# An antibody Fv against the DinI-like protein Z3305/ECs2939

The starting design is an antibody Fv whose heavy-chain loops and CDR-L3 sit against the acidic C-terminal helical region of the DinI-like protein Z3305/ECs2939, from prophage CP-933V of *Escherichia coli* O157:H7. All structures and binding changes here are computed, and none was checked by experiment.

Target: MRVEICIAKEKITKMPNGAVDALKEELTRRISKRYDDVEVIVKATSNDGLSVTRTADKDSAKTFVQETLKDTWESADEWFVR

Starting design: VH: EVQLLESGGGLVQPGGSLRLSCAASGFIVRRKTMSWVRQAPGKGLEWVSSINPLLTSGYYADSVKGRFTISRDNSKNTLYLQMNSLRAEDTAVYYCARLKFRGKRYDLTSYVWGQGTTVTVSS VL: QAVLTQPASLSASPGASASLTCTLRSGINVGSYYIYWYQQKPGSPPQYLLRYKSDSDKQQGSGVPSRFSGSKDASANAGILLISGLQSEDEADYYCMIYDNMIVVFGGGTKLTVL

Computed backbone of the complex, before any changes:
Amino acid sequence: MRVEICIAKEKITKMPNGAVDALKEELTRRISKRYDDVEVIVKATSNDGLSVTRTADKDSAKTFVQETLKDTWESADEWFVR
Amino acid sequence: EVQLLESGGGLVQPGGSLRLSCAASGFIVRRKTMSWVRQAPGKGLEWVSSINPLLTSGYYADSVKGRFTISRDNSKNTLYLQMNSLRAEDTAVYYCARLKFRGKRYDLTSYVWGQGTTVTVSS
Amino acid sequence: QAVLTQPASLSASPGASASLTCTLRSGINVGSYYIYWYQQKPGSPPQYLLRYKSDSDKQQGSGVPSRFSGSKDASANAGILLISGLQSEDEADYYCMIYDNMIVVFGGGTKLTVL
């Protein structure tokens, strides 16, 4: 499973050092509880976005990854310790 | 002991500026989602702004966007609200609060509120 | 249309139950949200009571008596705060709150009077 997370450029420049890498690690950890061979990629783009590929169950996987991203971002005080 | 203590409120004319401070003890502000919530005299609670550990900037209510800036000074363990272009409708008690969102952990720091600081915007 | 609607006031007798509602506007579904509840007494900051998403995903605040509980009425698109065995100290303002994408919305509050 390949997960591409697009973060708007203006948001990414406001993320502290190590935040992008920590987000990738935490998302990989959470998604790997349900899916095998998870690769998470974060890109700086014009707008926020999400893409899930290399899975047979794209619609269910995208829904799960969308909710997981939301939960991970909004609970950062529990896992981001930088 | 876990505490939030607001300061910097006062009387200011329309168009003026104030900076509110919220000194925290018993936890590290940089690692927490922190919020400002205000309450106008005789009115309900209104969320103003929050800052997330993953960002150096904040989220804002539409009513204050472009005029207010949330920030923190990690060396002083202090949250700030810079308020510019103040209007009469900004008159309120301003609370500093720890509003925990989706996380599953709960402890003494999860929903702590300060006592508030009063901002009066009047000619 | 307000995102969250609460009745402005509610009265109930000591020992009775009060059911405080928090109705979400059309276009959003109560089933998708944590509903947070806060109590505020005159001259004091709000205090967290509890949050409720489902029976398997809820949280009681520290020191909040078990007679305070959360639920939802899906047909009314509403969160509910139930206070059983009402006591005089339960007289307060009660606020519901939701969030989405780090944007927070409070309800207008309900003044509960215990007569």
């Amino acid at each position: 499973m390949r997960v591409e997370i697009c973060i708007a450029k203006e948001k990414i420049t406001k993320m502290p050092n190590g935040a992008v890498d920590a987000l990738k690690e935490e998302l990989t950890r959470r998604i790997s509880k349900r899916y095998d061979d998870v690769e998470v990629i974060v890109k700086a783009t014009s707008n926020d976005g999400l893409s899930v590929t290399r899975t047979a169950d794209k619609d269910s996987a995208k829904t799960f990854v969308q909710e997981t991203l939301k939960d991970t971002w909004e609970s950062a005080d529990e896992w981001f310790v930088r | 002991e876990v505490q939030l203590l607001e300061s910097g409120g006062g009387l200011v004319q329309p168009g003026g500026s104030l900076r509110l401070s919220c000194a925290a003890s018993g936890f590290i502000v940089r690692r927490k989602t922190m919020s400002w919530v205000r309450q106008a005299p005789g009115k309900g609670l209104e969320w103003v702004s929050s800052i997330n550990p993953l960002l150096t900037s904040g989220y804002y209510a539409d009513s204050v966007k472009g005029r207010f800036t949330i920030s923190r000074d990690n060396s002083k363990n202090t949250l700030y609200l810079q308020m510019n272009s103040l209007r009469a409708e900004d008159t309120a008690v301003y609370y500093c609060a720890r509003l925990k969102f989706r996380g599953k952990r709960y402890d003494l720091t999860s929903y702590v509120w300060g006592q508030g600081t009063t901002v009066t915007v009047s000619s | 249309q307000a995102v969250l609607t609460q009745p402005a006031s509610l009265s109930a007798s000591p020992g009775a139950s009060a059911s405080l509602t928090c109705t979400l506007r059309s276009g959003i579904n109560v089933g998708s949200y944590y509903i947070y509840w806060y109590q505020q007494k005159p001259g004091s900051p709000p205090q967290y009571l509890l949050r409720y998403k489902s029976d398997s995903d809820k949280q009681q605040g520290s020191g909040v008596p078990s007679r305070f509980s959360g639920s939802k009425d899906a047909s009314a698109n509403a969160g509910i705060l139930l206070i059983s065995g009402l006591q005089s100290e339960d007289e307060a303002d009660y606020y519901c709150m939701i969030y989405d994408n780090m944007i927070v919305v409070f309800g207008g509050g309900t003044k509960l009077t215990v007569l």

Numbering is sequential along each chain. Binder residues are marked VH or VL; all others belong to the target.

CDR-H2 covers Trp73, Ala76, Trp79 and Phe80, while basic CDR-H3 side chains pair with Asp71, Glu74, Asp77 and Glu78. Each mutant is built on and compared with the template, the best design so far.

## CDR-H3 and neighbouring loops

Q: What happens with VH Lys100 to Phe and VL Tyr99 to Ser?

A: The mutant is a better predicted binder and becomes the template. Salt bridges to Asp77 and Glu78 disappear, and both new residues only graze Glu74. However, VH Thr33 now hydrogen-bonds to Asp77, which may compensate.

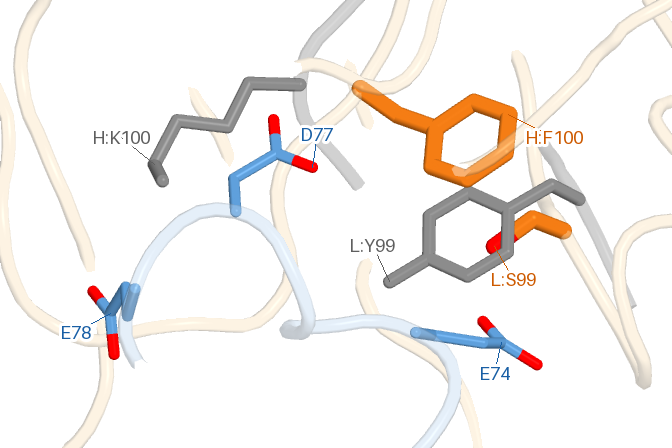
VH Lys100 to Phe and VL Tyr99 to Ser near Glu74, Asp77 and Glu78, with old side chains gray, new ones orange and target residues blue. These views use one predicted model apiece and draw its polar contacts as dashes; a bond that most other predictions lack is treated as absent in the text.

Q: What about VH Phe101 to Met with VL Ile103 to Val?

A: Predicted affinity is lower. The ring lies against Asp77 and Glu78, whereas methionine finds no lasting contact. VL position 103 makes none either way, so the lost ring is the likelier cause.

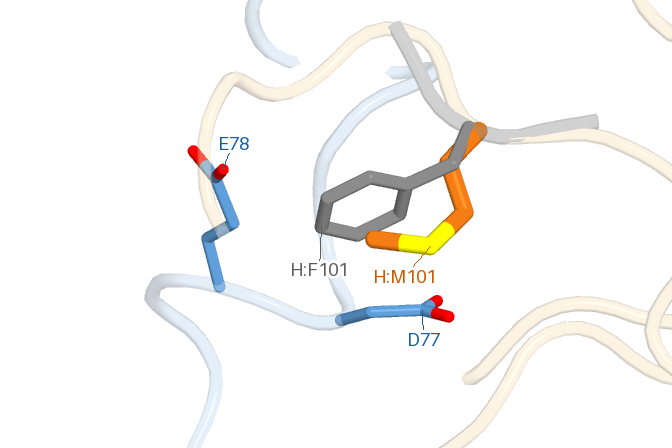
VH Phe101 to Met beside Asp77 and Glu78.

Q: How do VH Thr56 to Gln, VH Tyr59 to Phe and VH Arg102 to Asn fare?

A: The mutant is predicted to bind far more weakly. Neutral asparagine hydrogen-bonds to Glu74 but cannot replace arginine's salt bridges to Glu67, Asp71 and Glu74. Phenylalanine loses the hydrogen bond to Trp73, while glutamine keeps the backbone pairing with Lys14.

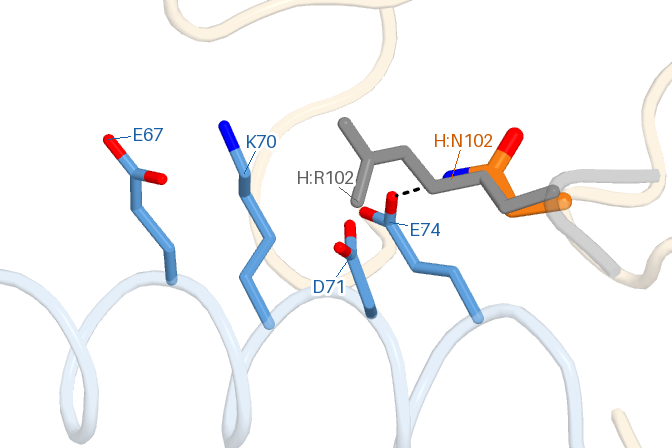
VH Arg102 to Asn among Glu67, Lys70, Asp71 and Glu74.

Q: What follows from VH Pro53 to Leu and VH Phe101 to Arg?

A: This is a much poorer predicted binder. Leucine extends from Ala76 to Asp77 and Phe80, and arginine pairs with Asp77 and Glu78, but VH Thr33 loses its backbone bond to Asp77. Removing the rigid proline may unsettle the loops.

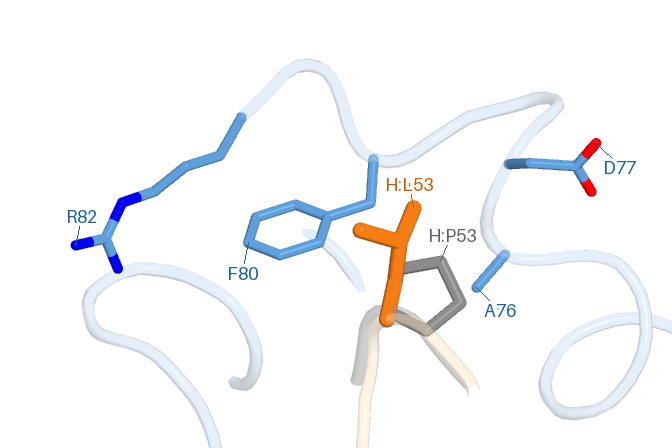
VH Pro53 to Leu near Ala76, Asp77 and Phe80.

## CDR-H2, CDR-H3 and the light-chain edge

Q: What do VH Ser57 to Glu and VL Asp100 to Lys do?

A: Predicted affinity is far lower. Glutamate gains a salt bridge to Lys14, but the VL charge reversal removes the one to Lys70. VH Arg102 also lets go of Glu67.

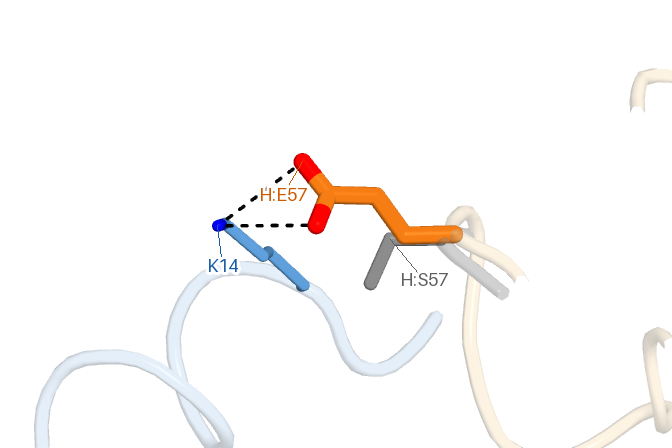
VH Ser57 to Glu beside Lys14.

Q: And VH Arg31 to Asn, VH Leu54 to Met and VH Gly103 to His?

A: Predicted binding is about the same, so the template stays. Asparagine bonds to the Arg82 backbone, methionine reaches Ala19 and Leu23, and histidine bonds to Asp77. Hydrogen bonds lost by VH Arg30 and VH Thr33 may offset these gains.

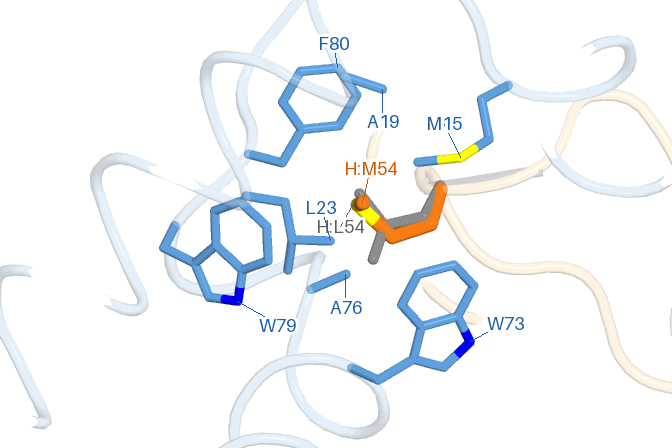
VH Leu54 to Met among Ala19, Leu23, Trp73, Trp79 and Phe80.

Q: What comes of VH Lys104 to Arg with VL Ser99 to Thr?

A: The pair gives a poorer predicted binder. Arginine keeps the backbone bond to Glu78 and threonine adds a hydrogen bond to Glu74, so the contacts do not explain the decline.

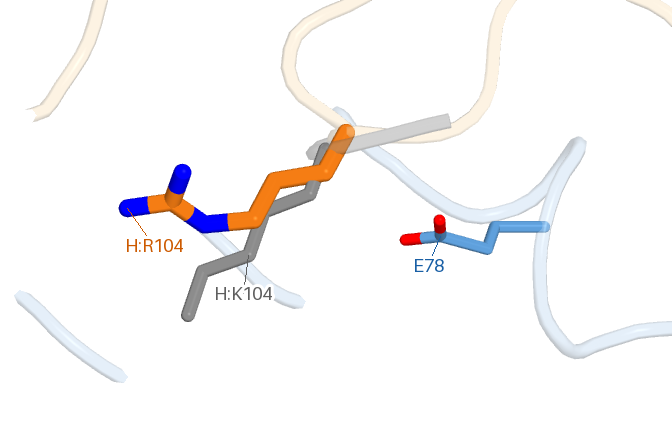
VH Lys104 to Arg beside Glu78.

Q: How about VL Asp100 to Tyr and VL Asn101 to Tyr?

A: This mutant is expected to bind much more weakly. Both rings rest on Lys70, but the salt bridge to it is gone. Aromatic packing seems a poor substitute for charge pairing here.

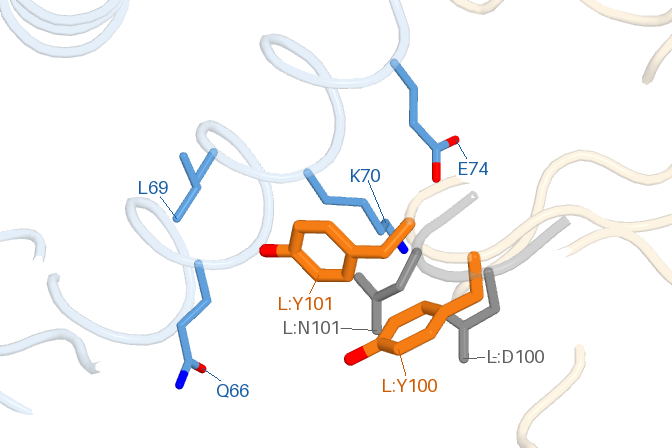
VL Asp100 to Tyr and VL Asn101 to Tyr near Lys70 and Glu74.

Q: What is the effect of VH Leu55 to Tyr and VH Phe101 to Leu?

A: Predicted affinity is essentially unchanged, and neither mutation is kept. Tyrosine stays against Lys11 and Lys14 but leaves Trp73; the new leucine retains Asp77 but not Glu78. A hydrogen bond gained between VH Ser57 and Lys14 may compensate.

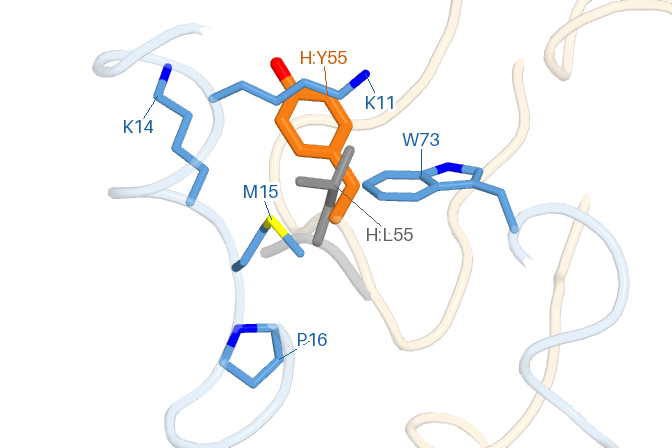
VH Leu55 to Tyr near Lys11, Lys14 and Trp73.

## The heavy chain around Asp71 and Trp73

Q: What happens with VH Gly103 to Gln and VH Lys104 to Arg?

A: The mutant is predicted to bind slightly more tightly and becomes the template. Glutamine supplies a side chain where glycine has none, meeting Ser75 and Glu78 and hydrogen-bonding to Asp77. This time arginine forms a salt bridge with Asp71, although VH Phe101 loses its packing.

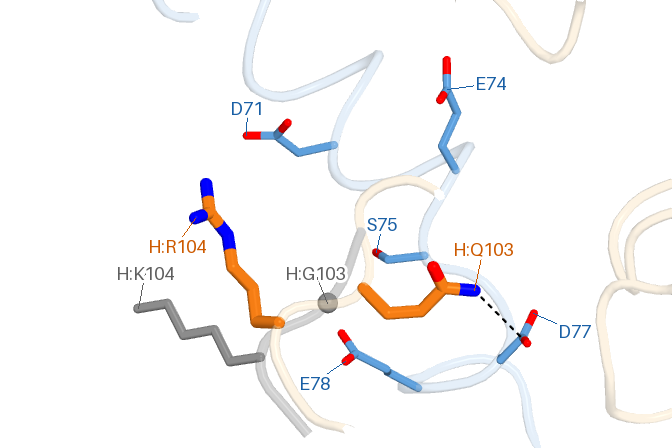
VH Gly103 to Gln and VH Lys104 to Arg near Asp71, Ser75, Asp77 and Glu78.

Q: How do VH Ile28 to Asn, VH Asn52 to Ile and VH Phe100 to Arg fare?

A: Predicted affinity is higher, and all three mutations enter the template. VH Ile52 trades a hydrogen bond to the Trp73 backbone for nonpolar packing against that residue. The other two have no stable target contact, making this swap a plausible but unisolated cause.

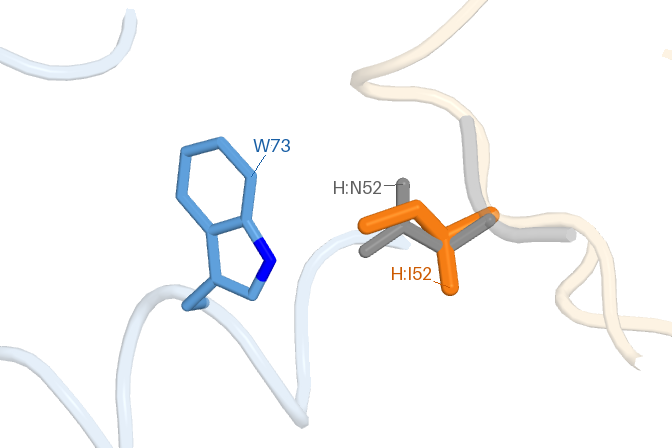
VH Asn52 to Ile beside Trp73.

Q: What about VH Lys32 to Leu with VH Leu55 to Phe?

A: The result is a far poorer predicted binder. In the template, VH Lys32 skims Asp77 and VH Leu55 nestles against Lys14 and Trp73. The mutant cannot be placed reliably on the target, so its contacts offer no explanation.

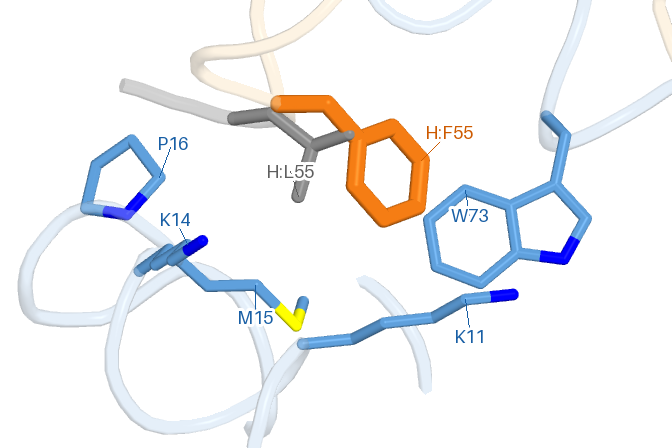
VH Leu55 to Phe near Lys11, Lys14 and Trp73.

Q: What do VH Arg31 to Ile, VH Pro53 to His and VH Arg102 to Asn do?

A: Predicted affinity is much lower. Isoleucine keeps the Val81 contact, and histidine adds bonds to the Ala76 and Phe80 backbones. Asparagine again forfeits arginine's salt bridges, and VH Arg98 parts from Asp77, losses that probably outweigh the gains.

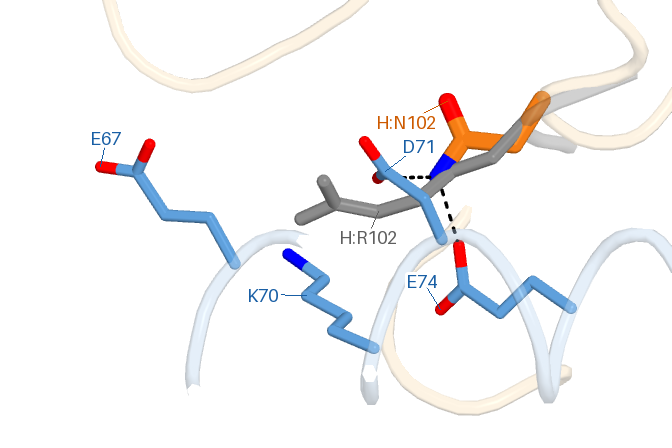
VH Arg102 to Asn among Glu67, Lys70, Asp71 and Glu74.

Q: What follows from VH Leu55 to Tyr, VH Phe101 to Leu and VH Arg104 to Lys?

A: The mutant is predicted to bind more weakly. Tyrosine leaves Trp73, VH position 101 still only brushes Glu74, and lysine loses the Asp71 salt bridge. The first two mutations together are neutral on an earlier template, which tentatively implicates the lost arginine.

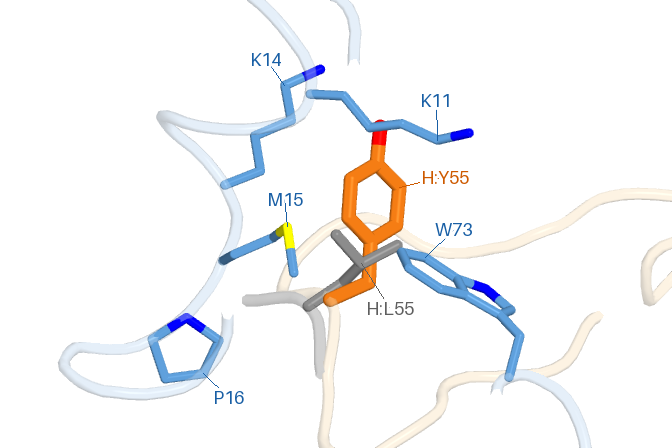
VH Leu55 to Tyr near Lys11, Lys14 and Trp73.

## The whole interface

The best design carries VH Ile28 to Asn, VH Asn52 to Ile, VH Lys100 to Arg, VH Gly103 to Gln, VH Lys104 to Arg and VL Tyr99 to Ser. It is predicted to bind far more tightly than the start, with a confidently modelled interface.

Final design: VH: EVQLLESGGGLVQPGGSLRLSCAASGFNVRRKTMSWVRQAPGKGLEWVSSIIPLLTSGYYADSVKGRFTISRDNSKNTLYLQMNSLRAEDTAVYYCARLRFRQRRYDLTSYVWGQGTTVTVSS VL: QAVLTQPASLSASPGASASLTCTLRSGINVGSYYIYWYQQKPGSPPQYLLRYKSDSDKQQGSGVPSRFSGSKDASANAGILLISGLQSEDEADYYCMISDNMIVVFGGGTKLTVL

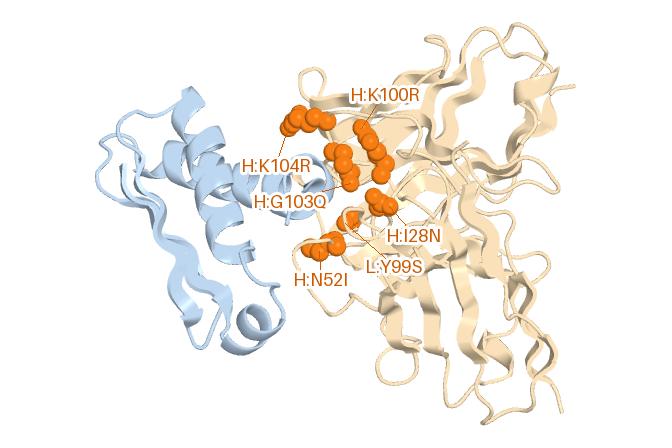
The final complex, with the target pale blue, the binder pale orange and mutated side chains as orange spheres.

The predictions favor nonpolar side chains at VH positions 52 to 55, covering the surface around Trp73 and Phe80. Along the acidic helix, they favor arginine at VH positions 98, 102 and probably 104, with VH Thr33 and VH Gln103 hydrogen-bonding to Asp77.

Because the mutations come in groups, individual effects remain inferences. Still, the predictions argue against replacing VH Arg102 with asparagine, VH Pro53 with larger residues, or VL Asp100 with lysine or tyrosine, even when new contacts appear in exchange.